# Mutating an antibody Fv against a DUF6876 domain-containing protein

Target sequence: MTLSKSDLSQFYGTTAYHPWSILFRNMFLTDGAKHVAEEGNAYWLMDAIASHQPDCLKHQMLREIQFWKLERKGNGAVLTCKKDSGHKPTVRQEIEFTDFPLDEIALYVAPIDDRRYVIMLPTEN

Starting Fv: VH: EVQLQESGPGLVQPSQSLSITCTVSGFSHTFKIDHWVRQSPGKGLEWLGVILQFGTTYYNAAFISRLSISKDNSKSQVFFKMNSLQTNDTAIYFCVRQNFHLRALYYWGQGTLVTVSA VL: DVLMTQTPLSLPVSLGDQASISCRSSQTIDLSPDSRNLEWYLQKPGQSPKLLIYKISERASGVPDRFSGSGSGTDFTLKISRVEAADLGVYYCFQSKSLPLTFGGGTKLEIK

The two are predicted to dock like this:
């Protein structure tokens, strides 16, 4: 099954917070984010977002909410994280090669509690 | 293409420490998650530990009291140190970089043989 | 620790035969897409292990389609439909669901 933009509109809340990696034990996915990872073959994207968290969480605004975006560029993509829609990216990472099926996707990261964070679709916020 | 090369001492005496440097070349701009694995006739392949992009480590509990993994991303190097070696630590030691997209142990070094002998 | 038990330990074949290698885990490997943490590696003499299959059934780049992985729960299988000389060596299964990550004991595929 291939990920489509229309599938994403179905996600406006979540039934659970889903773990996905023993390497990122304090990170979780909503139903929508899990759908992206599975149908887009994009668990690597969740890994990338999780890998940046030690640096991201040094910034007070990023402990409250993070605005992630993946944009296709040629054969690859650019992954960015912003503190706010009007700010320059705090994180910018080039992805050399990807077959991610959409031209772009936005994901948010927000705290569940003092130590745990969740990746979600904007519509699930 | 990503290539890994281990550099270690070859021969170590019992009770001494082992230090191995893994140098990574040809890497992409993706995240760097590096594992250490050893291979011995008695125990086959054993996973020893992993270091994540920014230094978080997880160790096999059997080795945690004497194992330390660190890295220098600016030099593309990963460092393995194991204390208090005994003869049953004789093995080929591999550094392994996880493939970012496959999330699997894809890029293996050639391994370095470490012999622990009195 | 999750124990990975492979059978057989040695599998003699003739070239062109079908081969089947079993891997059994001491705990259920989660079979949902986010937890498909079972891989197969081939180690040829004098070489490092090379990834063949990840996520139970996905072939790594360059791996021929005569290799197939399958399984669920605690029981996993690697099949080779037509063995070639290049397929000889030791096959290892590997789980990444629980720390420590663990390999099977290996299955040596060799000529009769």
């Amino acid at each position: 099954m291939t990920l489509s933009k229309s599938d994403l509109s179905q996600f406006y809340g979540t039934t659970a917070y889903h773990p996905w990696s023993i390497l990122f034990r304090n990170m979780f996915l909503t139903d929508g984010a899990k759908h992206v990872a599975e149908e887009g073959n994009a668990y690597w994207l969740m890994d990338a977002i999780a890998s940046h968290q030690p640096d991201c969480l040094k910034h007070q605004m990023l402990r409250e909410i993070q605005f992630w975006k993946l944009e296709r560029k040629g054969n690859g993509a650019v992954l960015t994280c912003k503190k706010d829609s009007g700010h320059k990216p705090t994180v910018r990472q080039e992805i050399e090669f990807t077959d991610f099926p959409l031209d772009e996707i936005a994901l948010y990261v927000a705290p569940i509690d003092d130590r745990r964070y969740v990746i979600m679709l904007p519509t699930e916020n | 293409e990503v290539q890994l090369q281990e550099s270690g001492p070859g021969l170590v005496q019992p009770s001494q420490s082992l230090s191995i440097t893994c140098t990574v070349s040809g890497f992409s701009h993706t995240f760097k998650i590096d594992h250490w694995v050893r291979q011995s006739p008695g125990k086959g392949l054993e996973w020893l530990g992993v270091i994540l992009q920014f230094g978080t480590t997880y160790y096999n509990a059997a080795f945690i009291s004497r194992l330390s993994i660190s890295k220098d991303n600016s030099k593309s190097q990963v460092f393995f140190k194991m204390n208090s070696l005994q003869t049953n630590d004789t093995a080929i030691y591999f550094c392994v970089r996880q493939n970012f997209h496959l999330r699997a142990l894809y890029y293996w070094g050639q391994g370095t043989l470490v012999t622990v002998s009195a | 620790d999750v124990l990975m038990t492979q059978t057989p330990l040695s599998l003699p074949v003739s070239l062109g035969d079908q081969a089947s290698i079993s891997c059994r885990s001491s705990q259920t490997i989660d079979l949902s897409p986010d937890s498909r943490n079972l891989e197969w590696y081939l180690q040829k003499p004098g070489q490092s292990p090379k990834l063949l299959i990840y996520k139970i059934s996905e072939r790594a780049s360059g791996v021929p389609d005569r290799f197939s992985g399958s399984g669920s729960g605690t029981d996993f299988t690697l099949k080779i439909s037509r063995v070639e000389a290049a397929d000889l060596g030791v096959y290892y299964c590997f789980q990444s669901k629980s720390l420590p990550l663990t390999f099977g004991g290996g299955t040596k595929l060799e000529i009769k």

The site on this DUF6876 domain-containing protein includes a loop carrying I22, L23, F24 and R25, a helical surface from Y43 to D55, and a stretch from Q93 to T98. Binder residues are marked VH or VL, unmarked residues belong to the target, and numbering is sequential along each chain.

However plausible they seem, all structures and binding effects here are computed, not measured. Each candidate is built on the current lead, initially the starting Fv, and compared with it.

## VH S28K and VL D34I

Would you expect VH S28K with VL D34I to help the binder engage the target?

Result: No, the pair is predicted to hinder engagement and is dropped. VH 28 only grazes E96 as either serine or lysine. VL I34 keeps the aspartate's contact with Y43 and adds P19 and W20, so the contacts do not explain the decline.

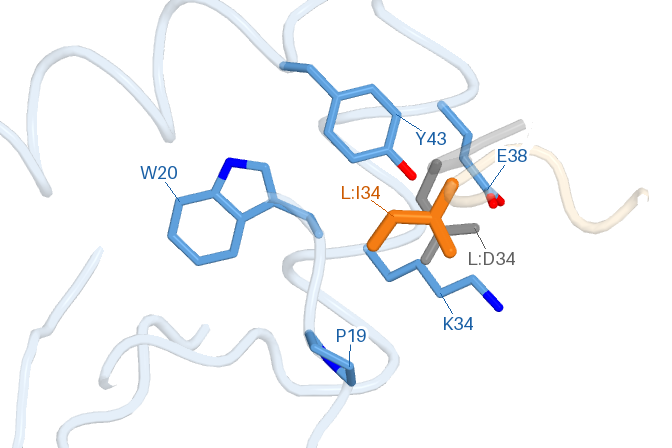
VL D34I near P19, W20, K34, E38 and Y43, with the old side chain gray, the new one orange and target residues blue. Here and below, any dashes link polar atoms that lie close in one sampled model; the text counts only contacts that most of the models share.

## VH T30I

Is the VH T30I candidate better, worse or the same as the current lead?

Result: Predicted binding is worse, so the lead stands. The threonine brushes Q93, whereas isoleucine finds no lasting partner, although VL D34 gains contact with K34. A greasy side chain may be poorly suited to this peripheral spot.

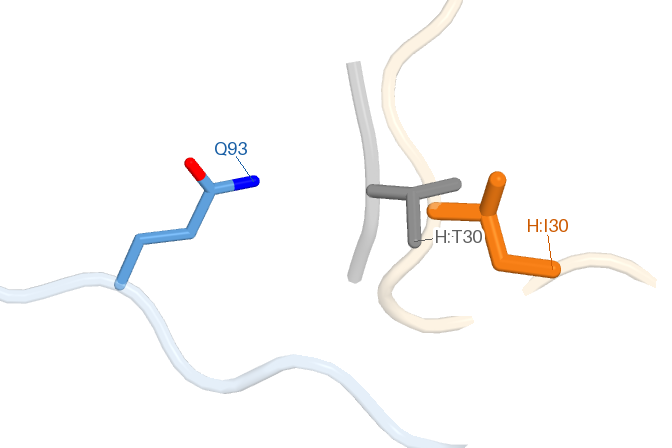
VH T30I beside Q93.

## VH H101F

Does VH H101F leave binding unchanged?

Result: Yes, predicted binding is about the same, and the mutation is set aside. The histidine touches W44 and T98 and hydrogen-bonds to the F97 backbone. Phenylalanine gives up that bond but lies against W44, I95 and F97, plausibly an even trade for nonpolar contact.

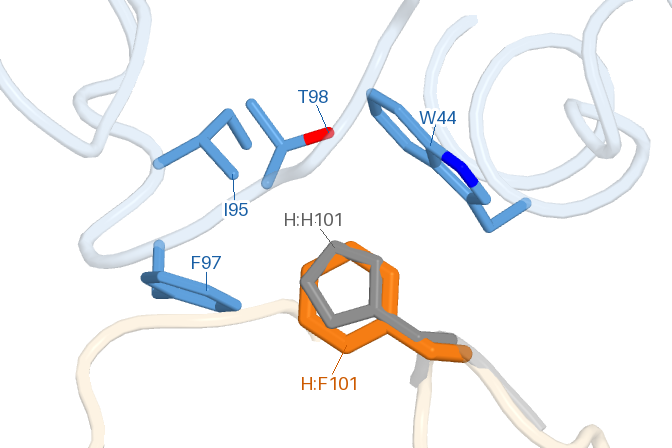
VH H101F with W44, I95, F97 and T98.

## VH F31V and VH H101F

Should VH F31V with VH H101F help engagement?

Result: Yes, the pair is predicted to help and becomes the current lead. VH V31 keeps A48 and S51 but gives up the ring's contacts with H52 and Q93, while VH F101 meets W44 and I95. Since VH H101F alone is neutral, the valine seems responsible, alone or in combination. A compact side chain may fit more easily against the helix.

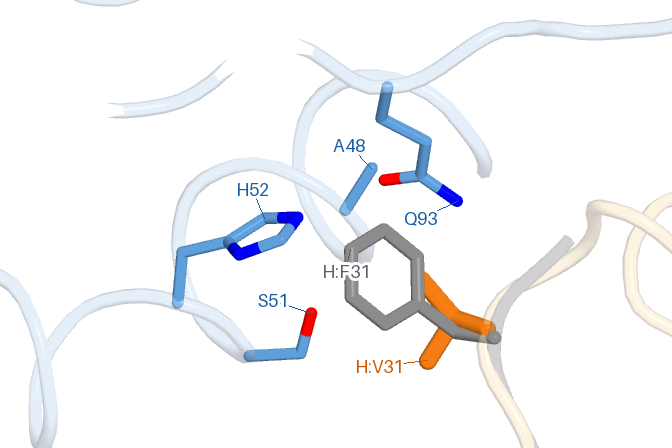
VH F31V with A48, S51, H52 and Q93.

## VH L52V

Does VH L52V make the candidate better, worse or the same?

Result: Worse, by prediction, and it is dropped. Leucine in this CDR-H2 position rests against both L23 and F24. Valine retains only F24, probably because it is too short to cover the hydrophobic patch.

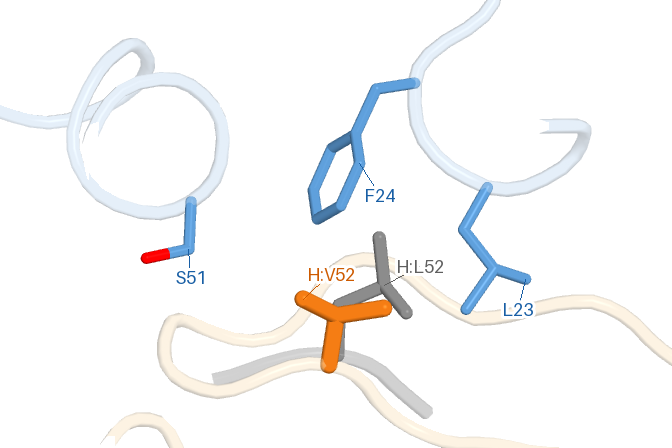
VH L52V with L23, F24 and S51.

## VH L52D and VH Y58S

Is binding unchanged by VH L52D with VH Y58S?

Result: No, predicted binding falls sharply, and the lead stays. In the lead, VH L52 covers L23 and F24, while VH Y58 touches L23 and R25 and hydrogen-bonds to the L23 backbone. The candidate has no reliably modelled position on the target. Placing a charge against a greasy patch is a plausible cause, but the two effects cannot be separated.

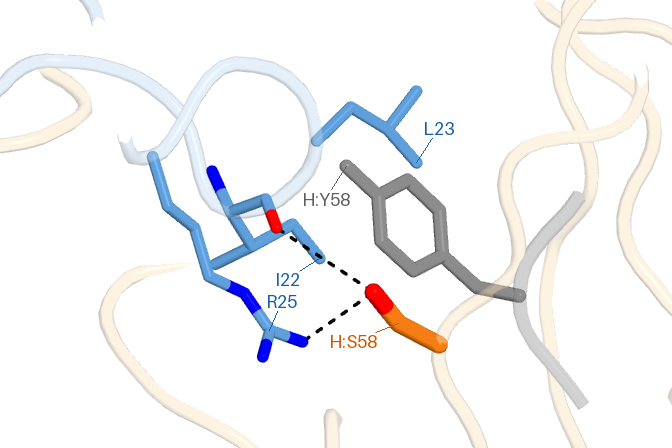
VH Y58S with I22, L23 and R25.

## VH V50I and VH L52F

Would you expect VH V50I with VH L52F to aid engagement?

Result: No, the pair is predicted to hinder it greatly and is discarded. Both mutations add bulk where VH V50 skims L23 and VH L52 meets L23 and F24. Crowding is possible, though the modelled complex is too uncertain to show it.

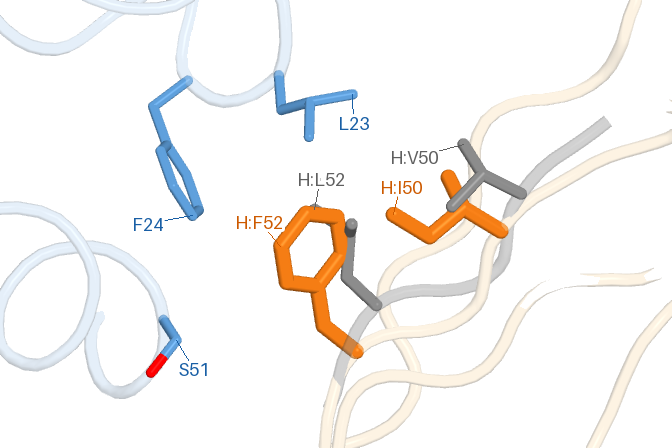
VH L52F and VH V50I with L23, F24 and S51.

## VH F100I and VL K97F

How does VH F100I with VL K97F compare with the current lead?

Result: Predicted binding is far worse, and neither mutation is kept. VH F100 in CDR-H3 lies against W44 and A48, but isoleucine touches D47 instead. VL 97 only brushes I22 either way. Losing the ring against W44 is the likelier cause, though it is not tested alone.

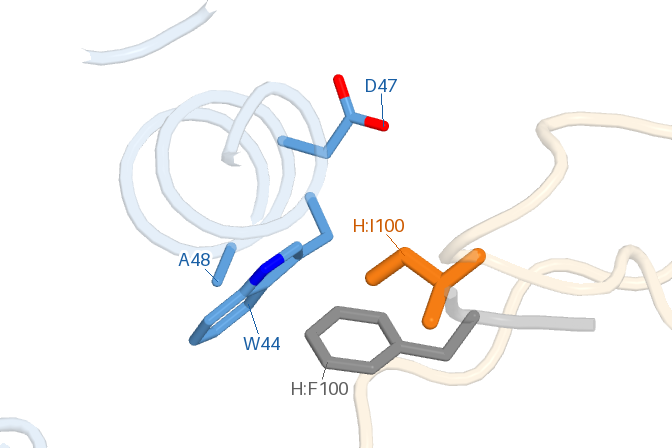
VH F100I with W44, D47 and A48.

## VH Y58D

Does VH Y58D leave binding where it is?

Result: No, predicted binding rises, making this the current lead. The tyrosine's contacts with L23 and R25, including its backbone hydrogen bond, give way to a salt bridge with R25. VH I33 also gains F24. Pairing with the arginine's positive charge appears to be worth more than the ring.

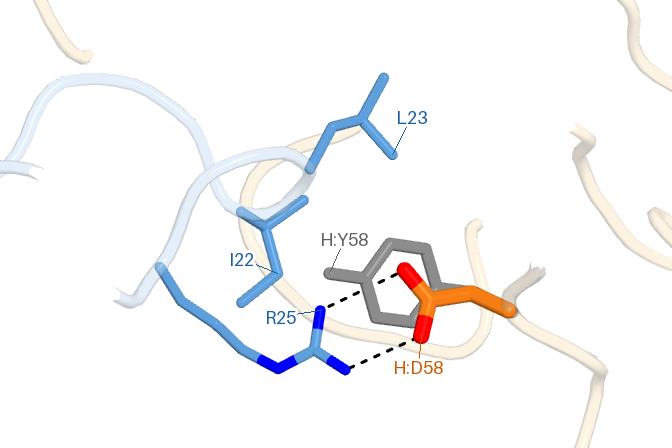
VH Y58D with I22, L23 and R25.

## VH I33L and VL K97R

Should VH I33L with VL K97R help the binder?

Result: No, the pair is expected to hinder binding and is dropped. VH I33 sits against L23 and F24, which leucine only skims, while VL 97 remains marginal at I22. The two isomers branch differently, so shape may matter here.

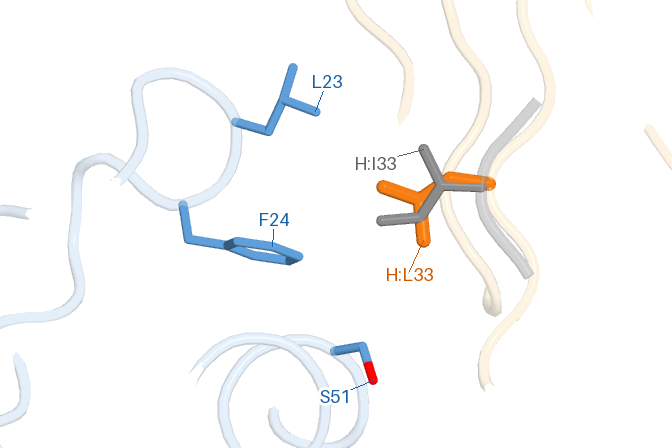
VH I33L with L23, F24 and S51.

## VH R103Y and VL D34Y

Is VH R103Y with VL D34Y better, worse or the same?

Result: Far worse in the prediction, so the lead holds. VH Y103 keeps Y43 and hydrogen-bonds to the W44 backbone but loses the arginine's salt bridge with D47. VH F101 also loses I95. VL Y34 removes a negative charge near E38, keeps Y43, touches W20 and E38, and hydrogen-bonds to K34. The lost salt bridge may outweigh these gains, but neither mutation is isolated.

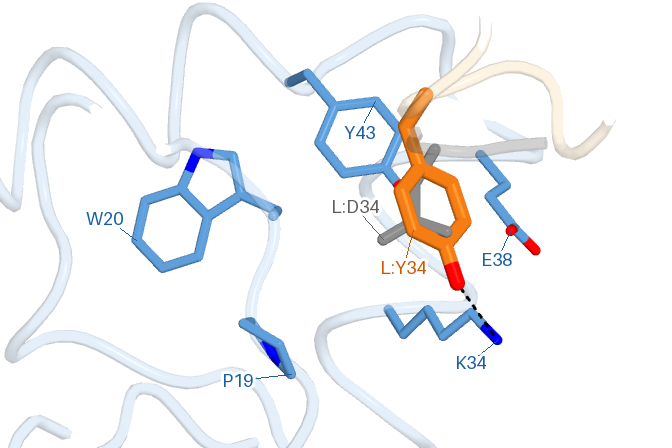
VL D34Y with P19, W20, K34, E38 and Y43.

## VL L101M

Does binding stay the same with VL L101M?

Result: Yes, predicted binding is roughly unchanged, and the lead stays. Leucine in this CDR-L3 position grazes I22, whereas the longer, flexible methionine reaches L23. Meanwhile VH I33 loses F24, perhaps cancelling the gain.

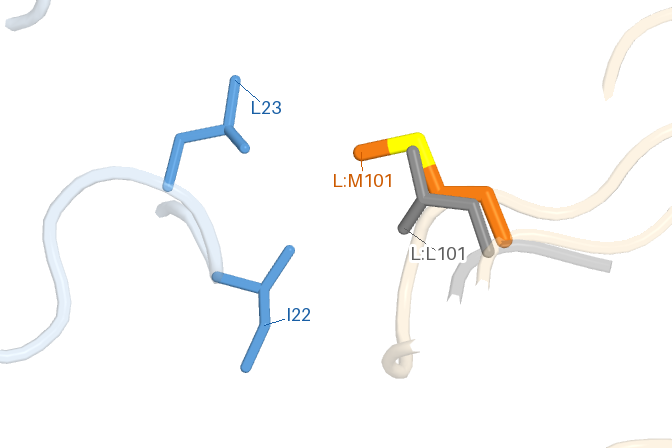
VL L101M with I22 and L23.

## VL P33V and VL K97R

Would you expect VL P33V with VL K97R to help?

Result: No, predicted engagement seems unaffected, and neither is adopted. VL 33 trades a faint contact with E38 for faint ones with P19 and K34, and VL 97 still just brushes I22. Both appear to be tolerant edge positions.

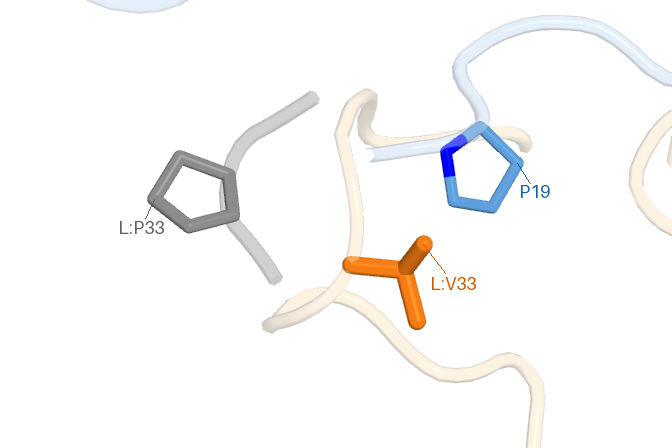
VL P33V near P19, with the old binder overlaid on the new pose.

## VH V31S and VH V50W

Where does VH V31S with VH V50W stand against the current lead?

Result: Its predicted binding is worse, and it is dropped. Serine loosens the valine's hold on A48 and S51 and only grazes Q93. Tryptophan turns a faint L23 contact into firmer ones with I22 and L23. Elsewhere, VH F54 gains P54 and D55, while VH I33 loses F24. Either mutation could be responsible.

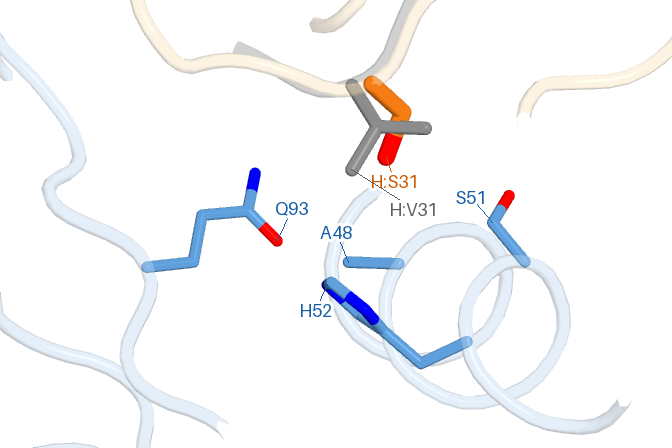
VH V31S with A48, S51, H52 and Q93.

## VH Q53H and VL L101M

Do VH Q53H and VL L101M together leave binding unchanged?

Result: No, predicted binding goes up, and this becomes the current lead. VL M101 again reaches L23, while VH 53 has no stable target contact before or after. VH V31 exchanges A48 for H52, VH F54 gains P54 and D55, and VH I33 loses F24. Because VL L101M alone is neutral, the histidine seems to contribute indirectly, perhaps by adjusting CDR-H2 or acting with the methionine.

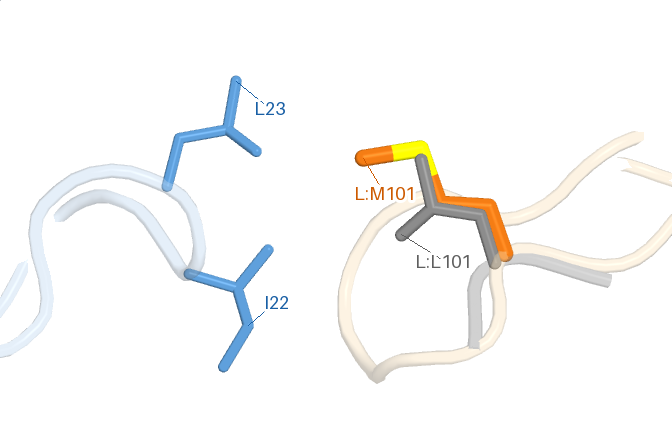
VL L101M with I22 and L23.

## The best design

The best design carries VH F31V, VH Q53H, VH Y58D, VH H101F and VL L101M. It is predicted to bind far better than the starting Fv, with a confidently modelled interface.

Final Fv: VH: EVQLQESGPGLVQPSQSLSITCTVSGFSHTVKIDHWVRQSPGKGLEWLGVILHFGTTDYNAAFISRLSISKDNSKSQVFFKMNSLQTNDTAIYFCVRQNFFLRALYYWGQGTLVTVSA VL: DVLMTQTPLSLPVSLGDQASISCRSSQTIDLSPDSRNLEWYLQKPGQSPKLLIYKISERASGVPDRFSGSGSGTDFTLKISRVEAADLGVYYCFQSKSLPMTFGGGTKLEIK

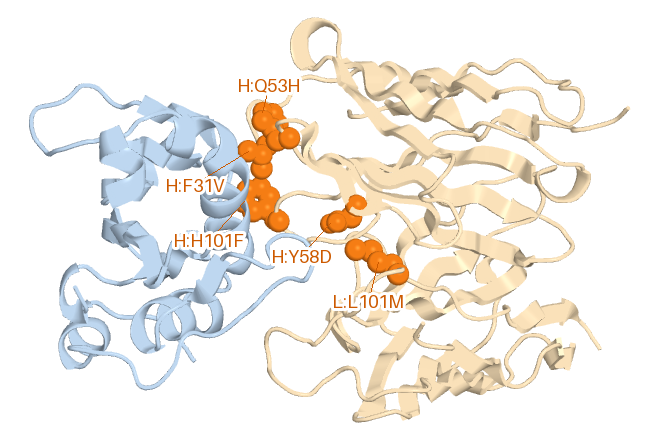
The whole final complex, with the target pale blue, the binder pale orange and side chains that differ from the start as orange spheres.

## What this target wants

The predictions favor hydrophobic contacts of the right size, supported by complementary charges. Around I22, L23 and F24, they favor leucine at VH 52, with VL L99 and VL M101 nearby, and probably isoleucine at VH 33. They favor aromatic rings at VH 100 and VH 101 against W44 and I95, while the helix around S51 accommodates a compact valine at VH 31 and the ring of VH F54. Aspartate at VH 58 pairs with R25, and arginine at VH 103 with D47. Histidine at VH 53 seems useful alongside VL M101.

The predictions argue against shortening VH L52 or putting isoleucine at VH 30. Less certainly, since these mutations come in pairs, they discourage charge or extra bulk at VH 52, losing the VH F100 ring, and breaking the D47 salt bridge. Extra contacts alone do not ensure better predicted binding.